The target was a response regulator receiver domain-containing protein from Flavobacterium.

Target sequence: MTNFIIVDDDNTSLLICTYTIHKFNPQAKVITFTEPEIALDKIAKGFGNYNEDIQTILFLDINMPTMTGWDFLDVFNNFDFKIKKRFLIYILSSSIEDFENKAIKYPFVTGYLSKPLKLHYLQDICSSQMPNLINY

Starting minibinder sequence: MLTKKERKELLSIRNLLAFAADEDDNKDVYYVFEKGKKVAKYATKKTEKEYEEKGIKLTKDQQKELLKKVEKILKEN

The two are predicted to dock like this:
Amino acid sequence: MTNFIIVDDDNTSLLICTYTIHKFNPQAKVITFTEPEIALDKIAKGFGNYNEDIQTILFLDINMPTMTGWDFLDVFNNFDFKIKKRFLIYILSSSIEDFENKAIKYPFVTGYLSKPLKLHYLQDICSSQMPNLINY
Amino acid sequence: MLTKKERKELLSIRNLLAFAADEDDNKDVYYVFEKGKKVAKYATKKTEKEYEEKGIKLTKDQQKELLKKVEKILKEN
Repeated sequence: MTNFIIVDDDNTSLLICTYTIHKFNPQAKVITFTEPEIALDKIAKGFGNYNEDIQTILFLDINMPTMTGWDFLDVFNNFDFKIKKRFLIYILSSSIEDFENKAIKYPFVTGYLSKPLKLHYLQDICSSQMPNLINY
Repeated sequence: MLTKKERKELLSIRNLLAFAADEDDNKDVYYVFEKGKKVAKYATKKTEKEYEEKGIKLTKDQQKELLKKVEKILKEN
């Protein structure tokens, strides 16, 4: 079972993401945060299910007013590995071209996607996990 | 010249218009009035009837023209 977390201060982006994820999988658990600091606190505390091996996909905006997505990643990277390994992180932003220079600093980011979240992004993400398990 | 806030608002509108333009999503964009200003919004099942009654529905041609204008402003600033 895959959970989704969206961290984005723009409520329109949260609405689009939730709609698209539920179109892909109507049973998906989707959790949204407009405040990145609150999201980090909840992640650090494990959402009450920190003992489960549940893969979580995190869609992260960059341009947020109190803490950028880069600031978020700096804090997240300092978490215990047992927490970090549960997350696949995708940057979801309006300005994807500006991030190529940043990718080297944040190699643990799984991918970079342009807004709006598209159904085929989700299809590709979920399909690639099955090939990775086969190819080792 | 766009302020940081104005650019962010235009990027949000571009996101909405691009989402609405997806052929697999036959969803409508409305202008609605909030706190005395006209705001572009995507209707959910909960808000569709309200926006249809109280808003101005954009045609697909109007959405495409608005998207072109927003993209031009963003590119030039």

All structures and effects on binding described here came from computation, and none was measured experimentally.

## Design 1: Y42L

The swap Y42L, in a binder loop, was predicted to stabilize the complex. The tyrosine had only grazed target L15 and Y19, whereas the leucine packed against L15 and I16 on a target helix. A compact aliphatic side chain probably fitted this nonpolar patch better than a large ring with a polar tip. Elsewhere, binder N15 gained a hydrogen bond to target S94 and lost its packing on target P116. This design became the template, the best variant so far and the basis for further swaps.

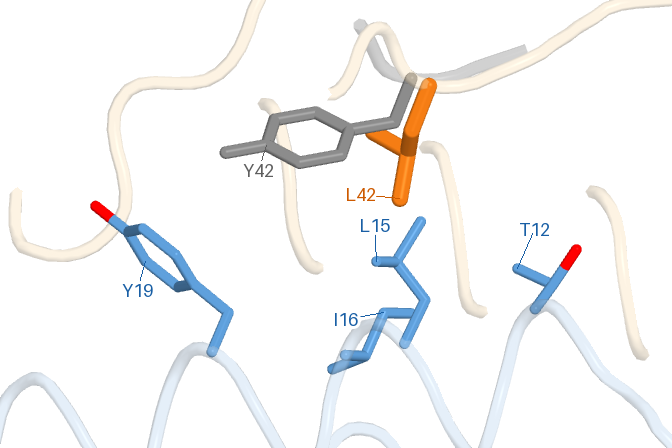
Binder swap Y42L beside target T12, L15, I16 and Y19, with the old side chain in gray, the new one in orange and target residues in blue. Here and below, any dashes link polar atoms that lie close in one sampled model; a bond that most other predictions lack is treated as absent in the text.

## Design 2: R14L

With R14L in the binder's first helix, predicted affinity decreased sharply. The arginine had formed a hydrogen bond to the backbone of S94 in a target loop, which a leucine side chain cannot do. The variant could not be placed reliably on the target, so it was unclear whether that bond, the charge or the reach of arginine mattered most. The template was kept.

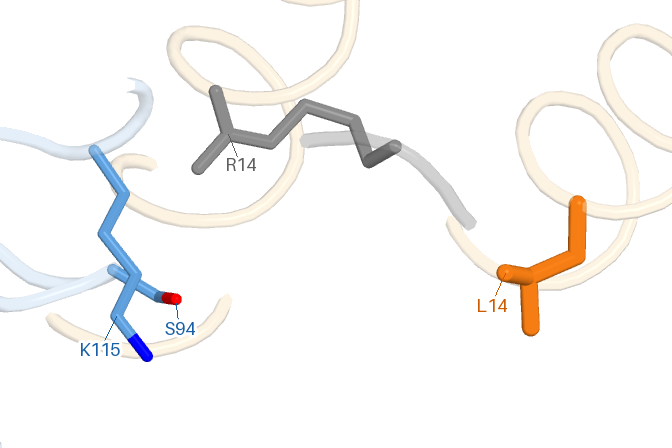
Binder swap R14L, overlaid on the template's pose, near target S94 and K115.

## Design 3: Y31V

Y31V, in the binder's first strand, left predicted affinity essentially unchanged. Neither tyrosine nor valine made a consistent contact with the target, which probably explained why size mattered little here. The swap was not carried forward.

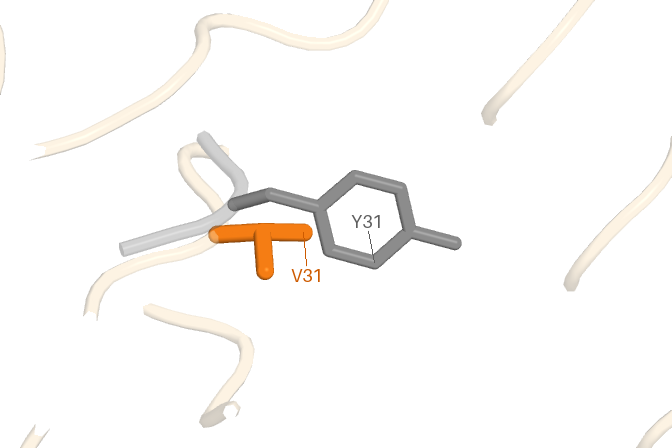
Binder swap Y31V, with no target residue near enough to be drawn.

## Design 4: S12L, D25G and L42F

The combination of S12L in the first helix with the loop swaps D25G and L42F was far inferior by the score. In the template, binder S12 hydrogen-bonded to target D10, binder D25 lay against target Y19, and binder L42 covered target L15 and I16. No dependable binding mode emerged for the variant. Loss of the serine hydroxyl, a more flexible loop or the return of a ring at position 42 could each have contributed, but their effects could not be separated. None was retained.

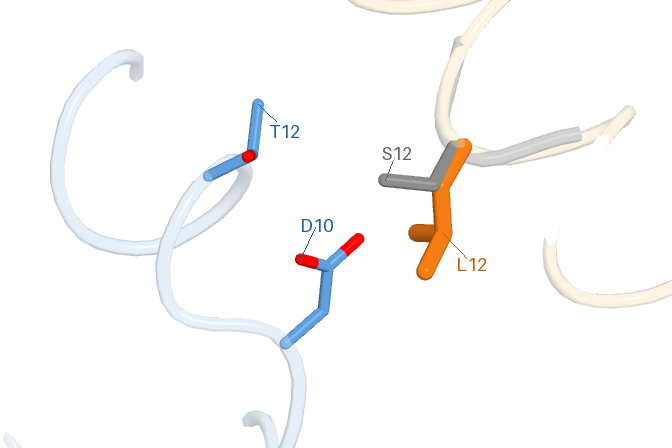
Binder swap S12L, overlaid on the template's pose, near target D10 and T12.

## Design 5: D25E

The loop swap D25E was predicted neither to boost nor to diminish binding appreciably. Glutamate preserved the packing on target Y19 and added a hydrogen bond to it, along with a salt bridge to target K23. Meanwhile, binder N15 traded its hydrogen bond to target S94 for packing on target P116. The new polar contacts may have done little more than repay the cost of removing water from charged groups. The template kept D25.

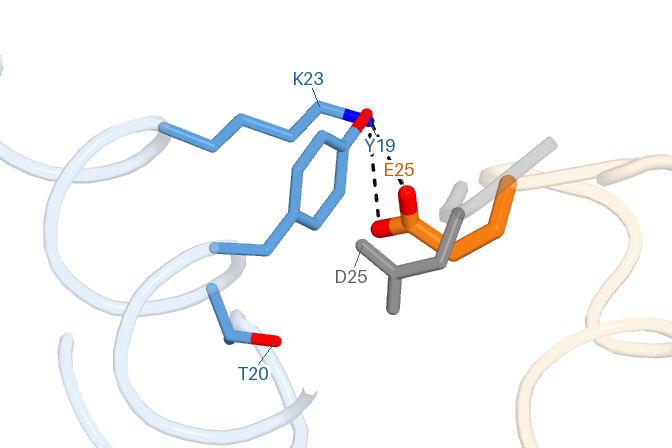
Binder swap D25E with target Y19, T20 and K23.

## Design 6: D22Q

A design carrying the loop swap D22Q was about level with the template by the score. The aspartate had formed a salt bridge with target K118, while the neutral glutamine only brushed target P116 and K118. That charge pair therefore seemed to contribute little, as is common for salt bridges open to water. The swap was not adopted.

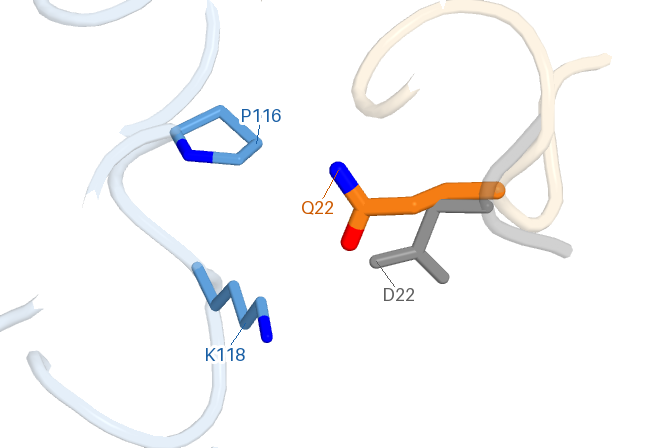
Binder swap D22Q with target P116 and K118.

## Design 7: D24E

Predicted affinity held steady with D24E in the same binder loop. The aspartate had been linked to target K23 by a backbone hydrogen bond, and the longer glutamate had no persistent partner on the target. The bond appeared dispensable, and the template stayed as it was.

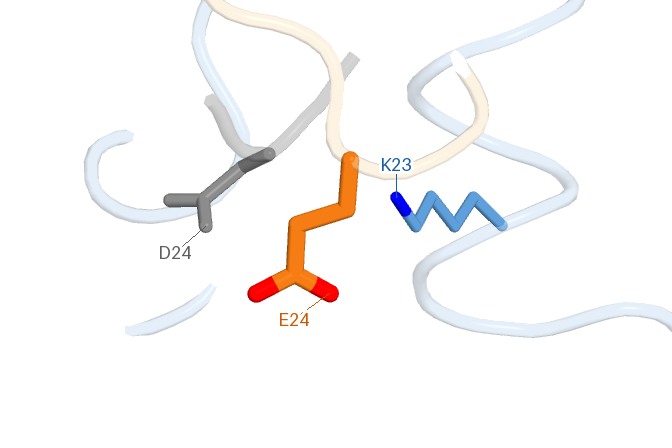
Binder swap D24E beside target K23.

## Design 8: F19I

F19I, in the binder's first helix, was predicted to destabilize the complex severely. The phenylalanine had rested against target I16, Y19 and P116, spanning a helix and a loop. Isoleucine is also hydrophobic, but it is shorter and branches close to the backbone, so it probably could not fill the same space. No reliable bound arrangement was obtained to check this, and F19 was kept.

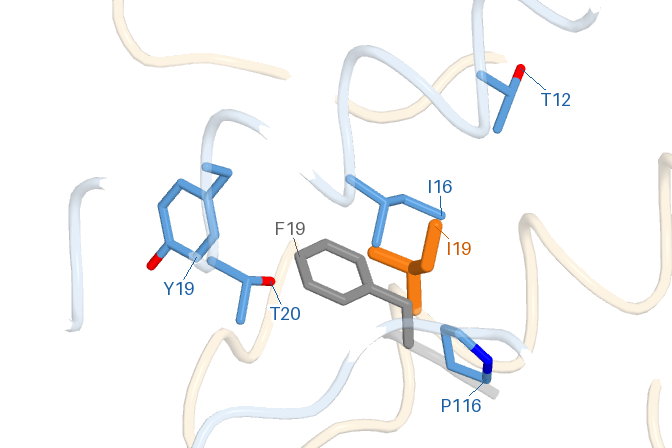
Binder swap F19I, overlaid on the template's pose, among target T12, I16, Y19, T20 and P116.

## Design 9: K27G

The loop swap K27G made little difference to predicted binding. Removing the lysine side chain ended its packing on target Y19. Binder D25 gained a backbone hydrogen bond to that tyrosine, and binder L42 lost contact with target I16. These changes were apparently either minor or mutually offsetting, and the swap was set aside.

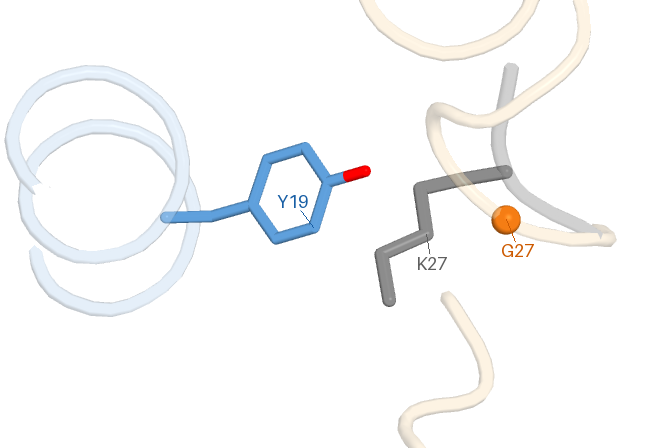
Binder swap K27G beside target Y19.

## Design 10: S12Y, R14K and D24F

Together, S12Y and R14K in the first helix and D24F in the following loop were predicted to diminish binding greatly. The original residues had all made hydrogen bonds: binder S12 to target D10, binder R14 to the backbone of target S94, and binder D24 through a backbone bond to target K23. The variant's position on the target was uncertain. Tyrosine may have been too bulky for the serine's site, and lysine lacks arginine's broad hydrogen-bonding group, but no single swap could be blamed. The template was unchanged.

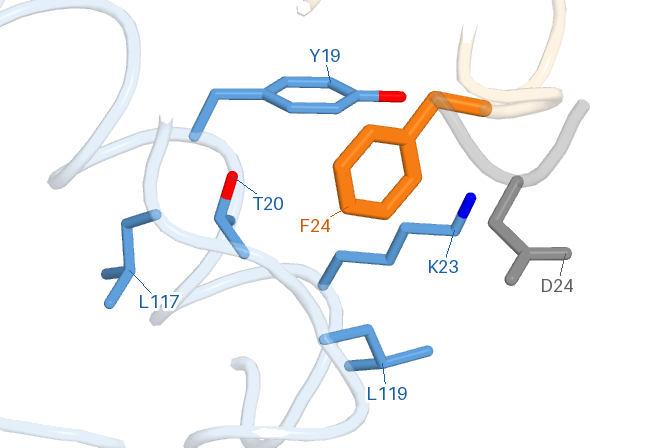
Binder swap D24F, overlaid on the template's pose, near target Y19, T20, K23, L117 and L119.

## Design 11: F19M

Predicted affinity decreased steeply with F19M in the first helix. The ring's contacts with target I16, Y19 and P116 had no clear replacement, because the variant found no well-defined position on the target. Flexible methionine thus fared poorly, as branched isoleucine had, suggesting that the site required the broad, flat shape of phenylalanine as well as its hydrophobicity. The swap was dropped.

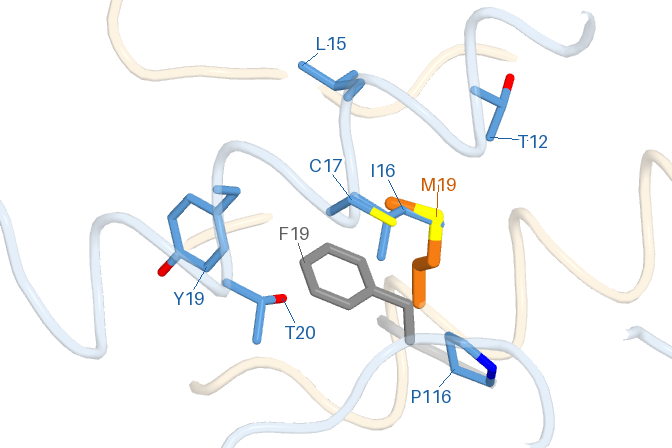
Binder swap F19M, overlaid on the template's pose, among target residues including I16, Y19, T20 and P116.

## Design 12: R14Y, D25M and T44Q

Combining the helix swap R14Y with the loop swaps D25M and T44Q gave a design far inferior to the template by the score. Binder R14 had bonded to the backbone of target S94, while binder D25 and T44 had packed against target Y19 and L15, respectively. The modelled complex was too uncertain to assign new contacts. Loss of the arginine was a plausible cause, given design 2, but this design did not isolate it. The combination was not carried forward.

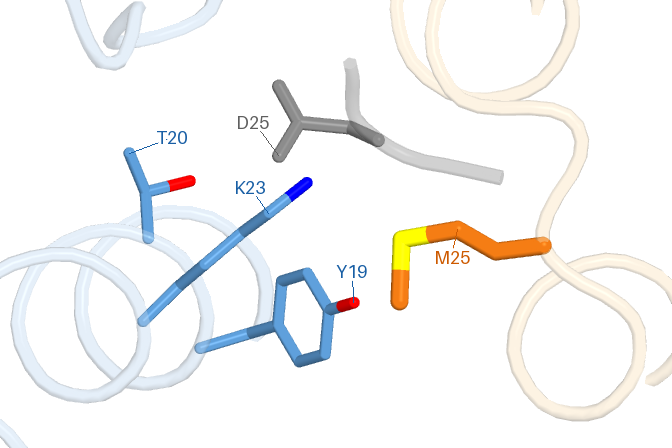
Binder swap D25M, overlaid on the template's pose, near target Y19, T20 and K23.

## Design 13: L11M, D22L and D25E

L11M in the first helix, with D22L and D25E in the loop, left the predicted stability of the complex about the same. Binder M11 lay against target S94 as the leucine had, and binder L22 replaced the salt bridge to target K118 with packing. Binder E25 again packed on and hydrogen-bonded to target Y19 and paired with target K23. Binder N15 gained contact with target P116, but both it and binder R14 lost their hydrogen bonds to target S94. The tolerance of this loss hinted that the arginine's value went beyond that bond, although gains elsewhere could have masked a cost. The template was retained.

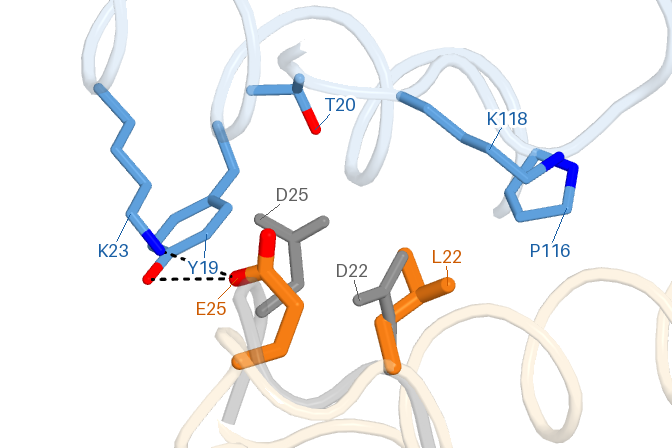
Binder swaps D25E and D22L with target Y19, T20, K23, P116 and K118.

## Design 14: R14V, F19H and K27I

The helix swaps R14V and F19H, joined by K27I in the loop, were predicted to destabilize the complex strongly. In the template, binder R14 had engaged the backbone of target S94, binder F19 had contacted target I16, Y19 and P116, and binder K27 had leaned on target Y19. No trustworthy arrangement was found for the variant. Valine is short and uncharged, and histidine is smaller and more polar than phenylalanine, so either could have disturbed a position already seen to be sensitive. The individual effects remained unresolved, and all three swaps were discarded.

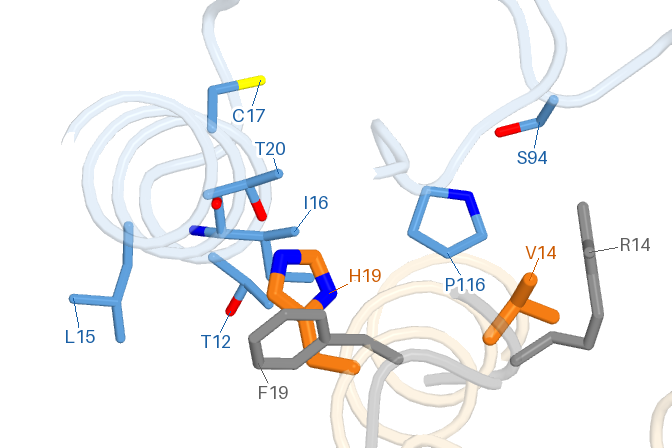
Binder swaps F19H and R14V, overlaid on the template's pose, near target residues including I16, T20, S94 and P116.

## Design 15: T59S

By the score, the loop swap T59S was comparable to the template. Neither residue engaged the target steadily, so removing a methyl group presumably had little bearing on the interface. Threonine was kept.

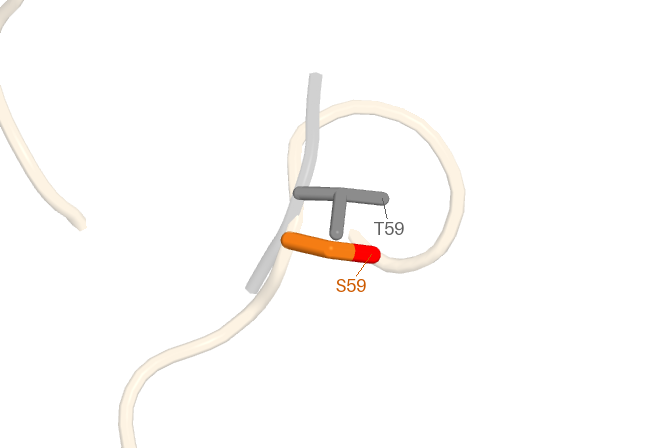
Binder swap T59S, with no target residue within drawing range.

## Design 16: D25M

On its own, the loop swap D25M was predicted to boost binding greatly. Aspartate had packed only against target Y19, whereas methionine extended along Y19, T20 and K23 of the target helix. Binder D24 also gained packing on target L119, while binder L42 lost its contact with target I16.

The tyrosine ring, threonine methyl group and hydrocarbon stem of lysine probably offered a surface better suited to a long nonpolar side chain than to either acidic residue. The result also suggested that the decline in design 12 arose from R14Y, T44Q or the combination of swaps. This design became the template.

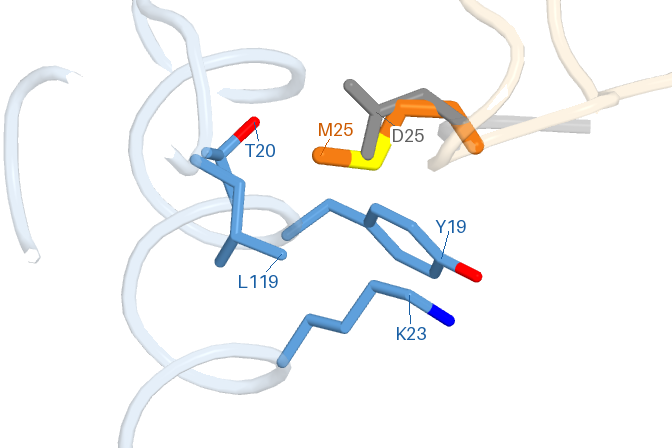
Binder swap D25M with target Y19, T20, K23 and L119.

## Design 17: L11E, A21T and A43P

With L11E and A21T in the first helix and A43P in a loop, predicted affinity increased over that of the new template. Binder E11 packed against target S94, as the leucine had, and binder positions 21 and 43 made no lasting target contact before or after. The contacts did not explain the gain, and no swap could be credited individually. All three were carried forward.

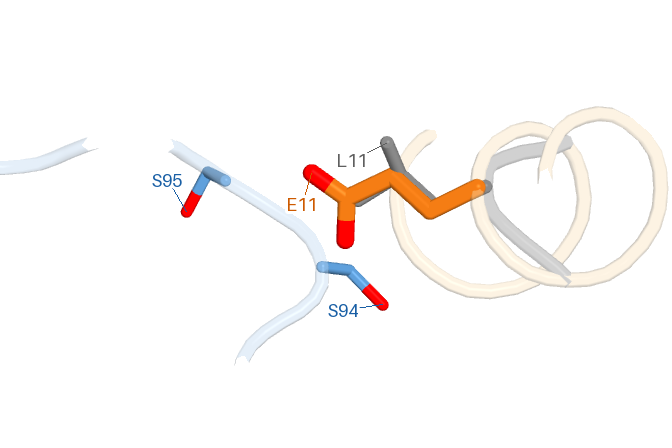
Binder swap L11E beside target S94 and S95.

## The best design and the target's preferences

Design 17 was the best overall and far superior to the starting minibinder by the score. It carried L11E, A21T, D25M, Y42L and A43P, and its interface was predicted with confidence.

Final minibinder sequence: MLTKKERKELESIRNLLAFATDEDMNKDVYYVFEKGKKVAKLPTKKTEKEYEEKGIKLTKDQQKELLKKVEKILKEN

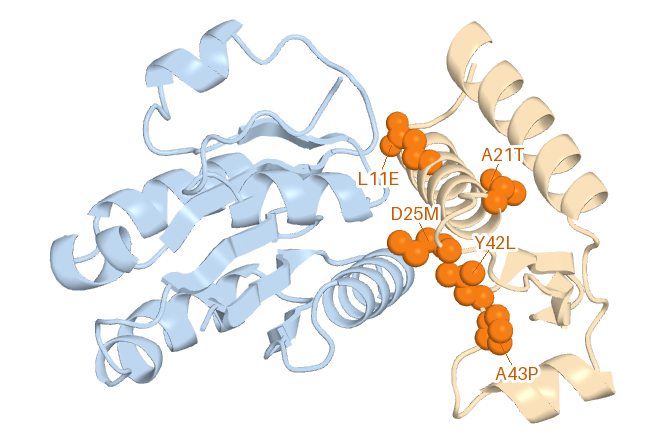
The whole final complex, with the target in pale blue, the binder in pale orange and the side chains that differ from the start as orange spheres.

The predictions favored nonpolar side chains of particular shapes along the target helix. These were phenylalanine at binder position 19, bridging target I16 and Y19 to P116; methionine at position 25, lying along target Y19, T20 and K23; and leucine at position 42, against target L15 and I16. Binder L16, A18 and T44 extended the packing to target T12, P116 and L15, respectively, although none was varied alone.

Toward the target loops, the favored design was largely polar. Arginine at binder position 14, bonded to the backbone of target S94, had the clearest support. Binder S12 bonded to target D10, and larger residues there appeared only in poorly ranked combinations. Binder K8 engaged target D9 and N63, and binder N15 engaged target S94 and K115, but neither was swapped.

The predictions argued against replacing binder R14 or F19, even with another hydrophobic residue in the latter case, and more tentatively against bulk at position 12. They were largely indifferent to the single swaps at binder positions 22, 24, 27, 31 and 59. At position 25, they favored broader nonpolar packing over an added hydrogen bond and salt bridge.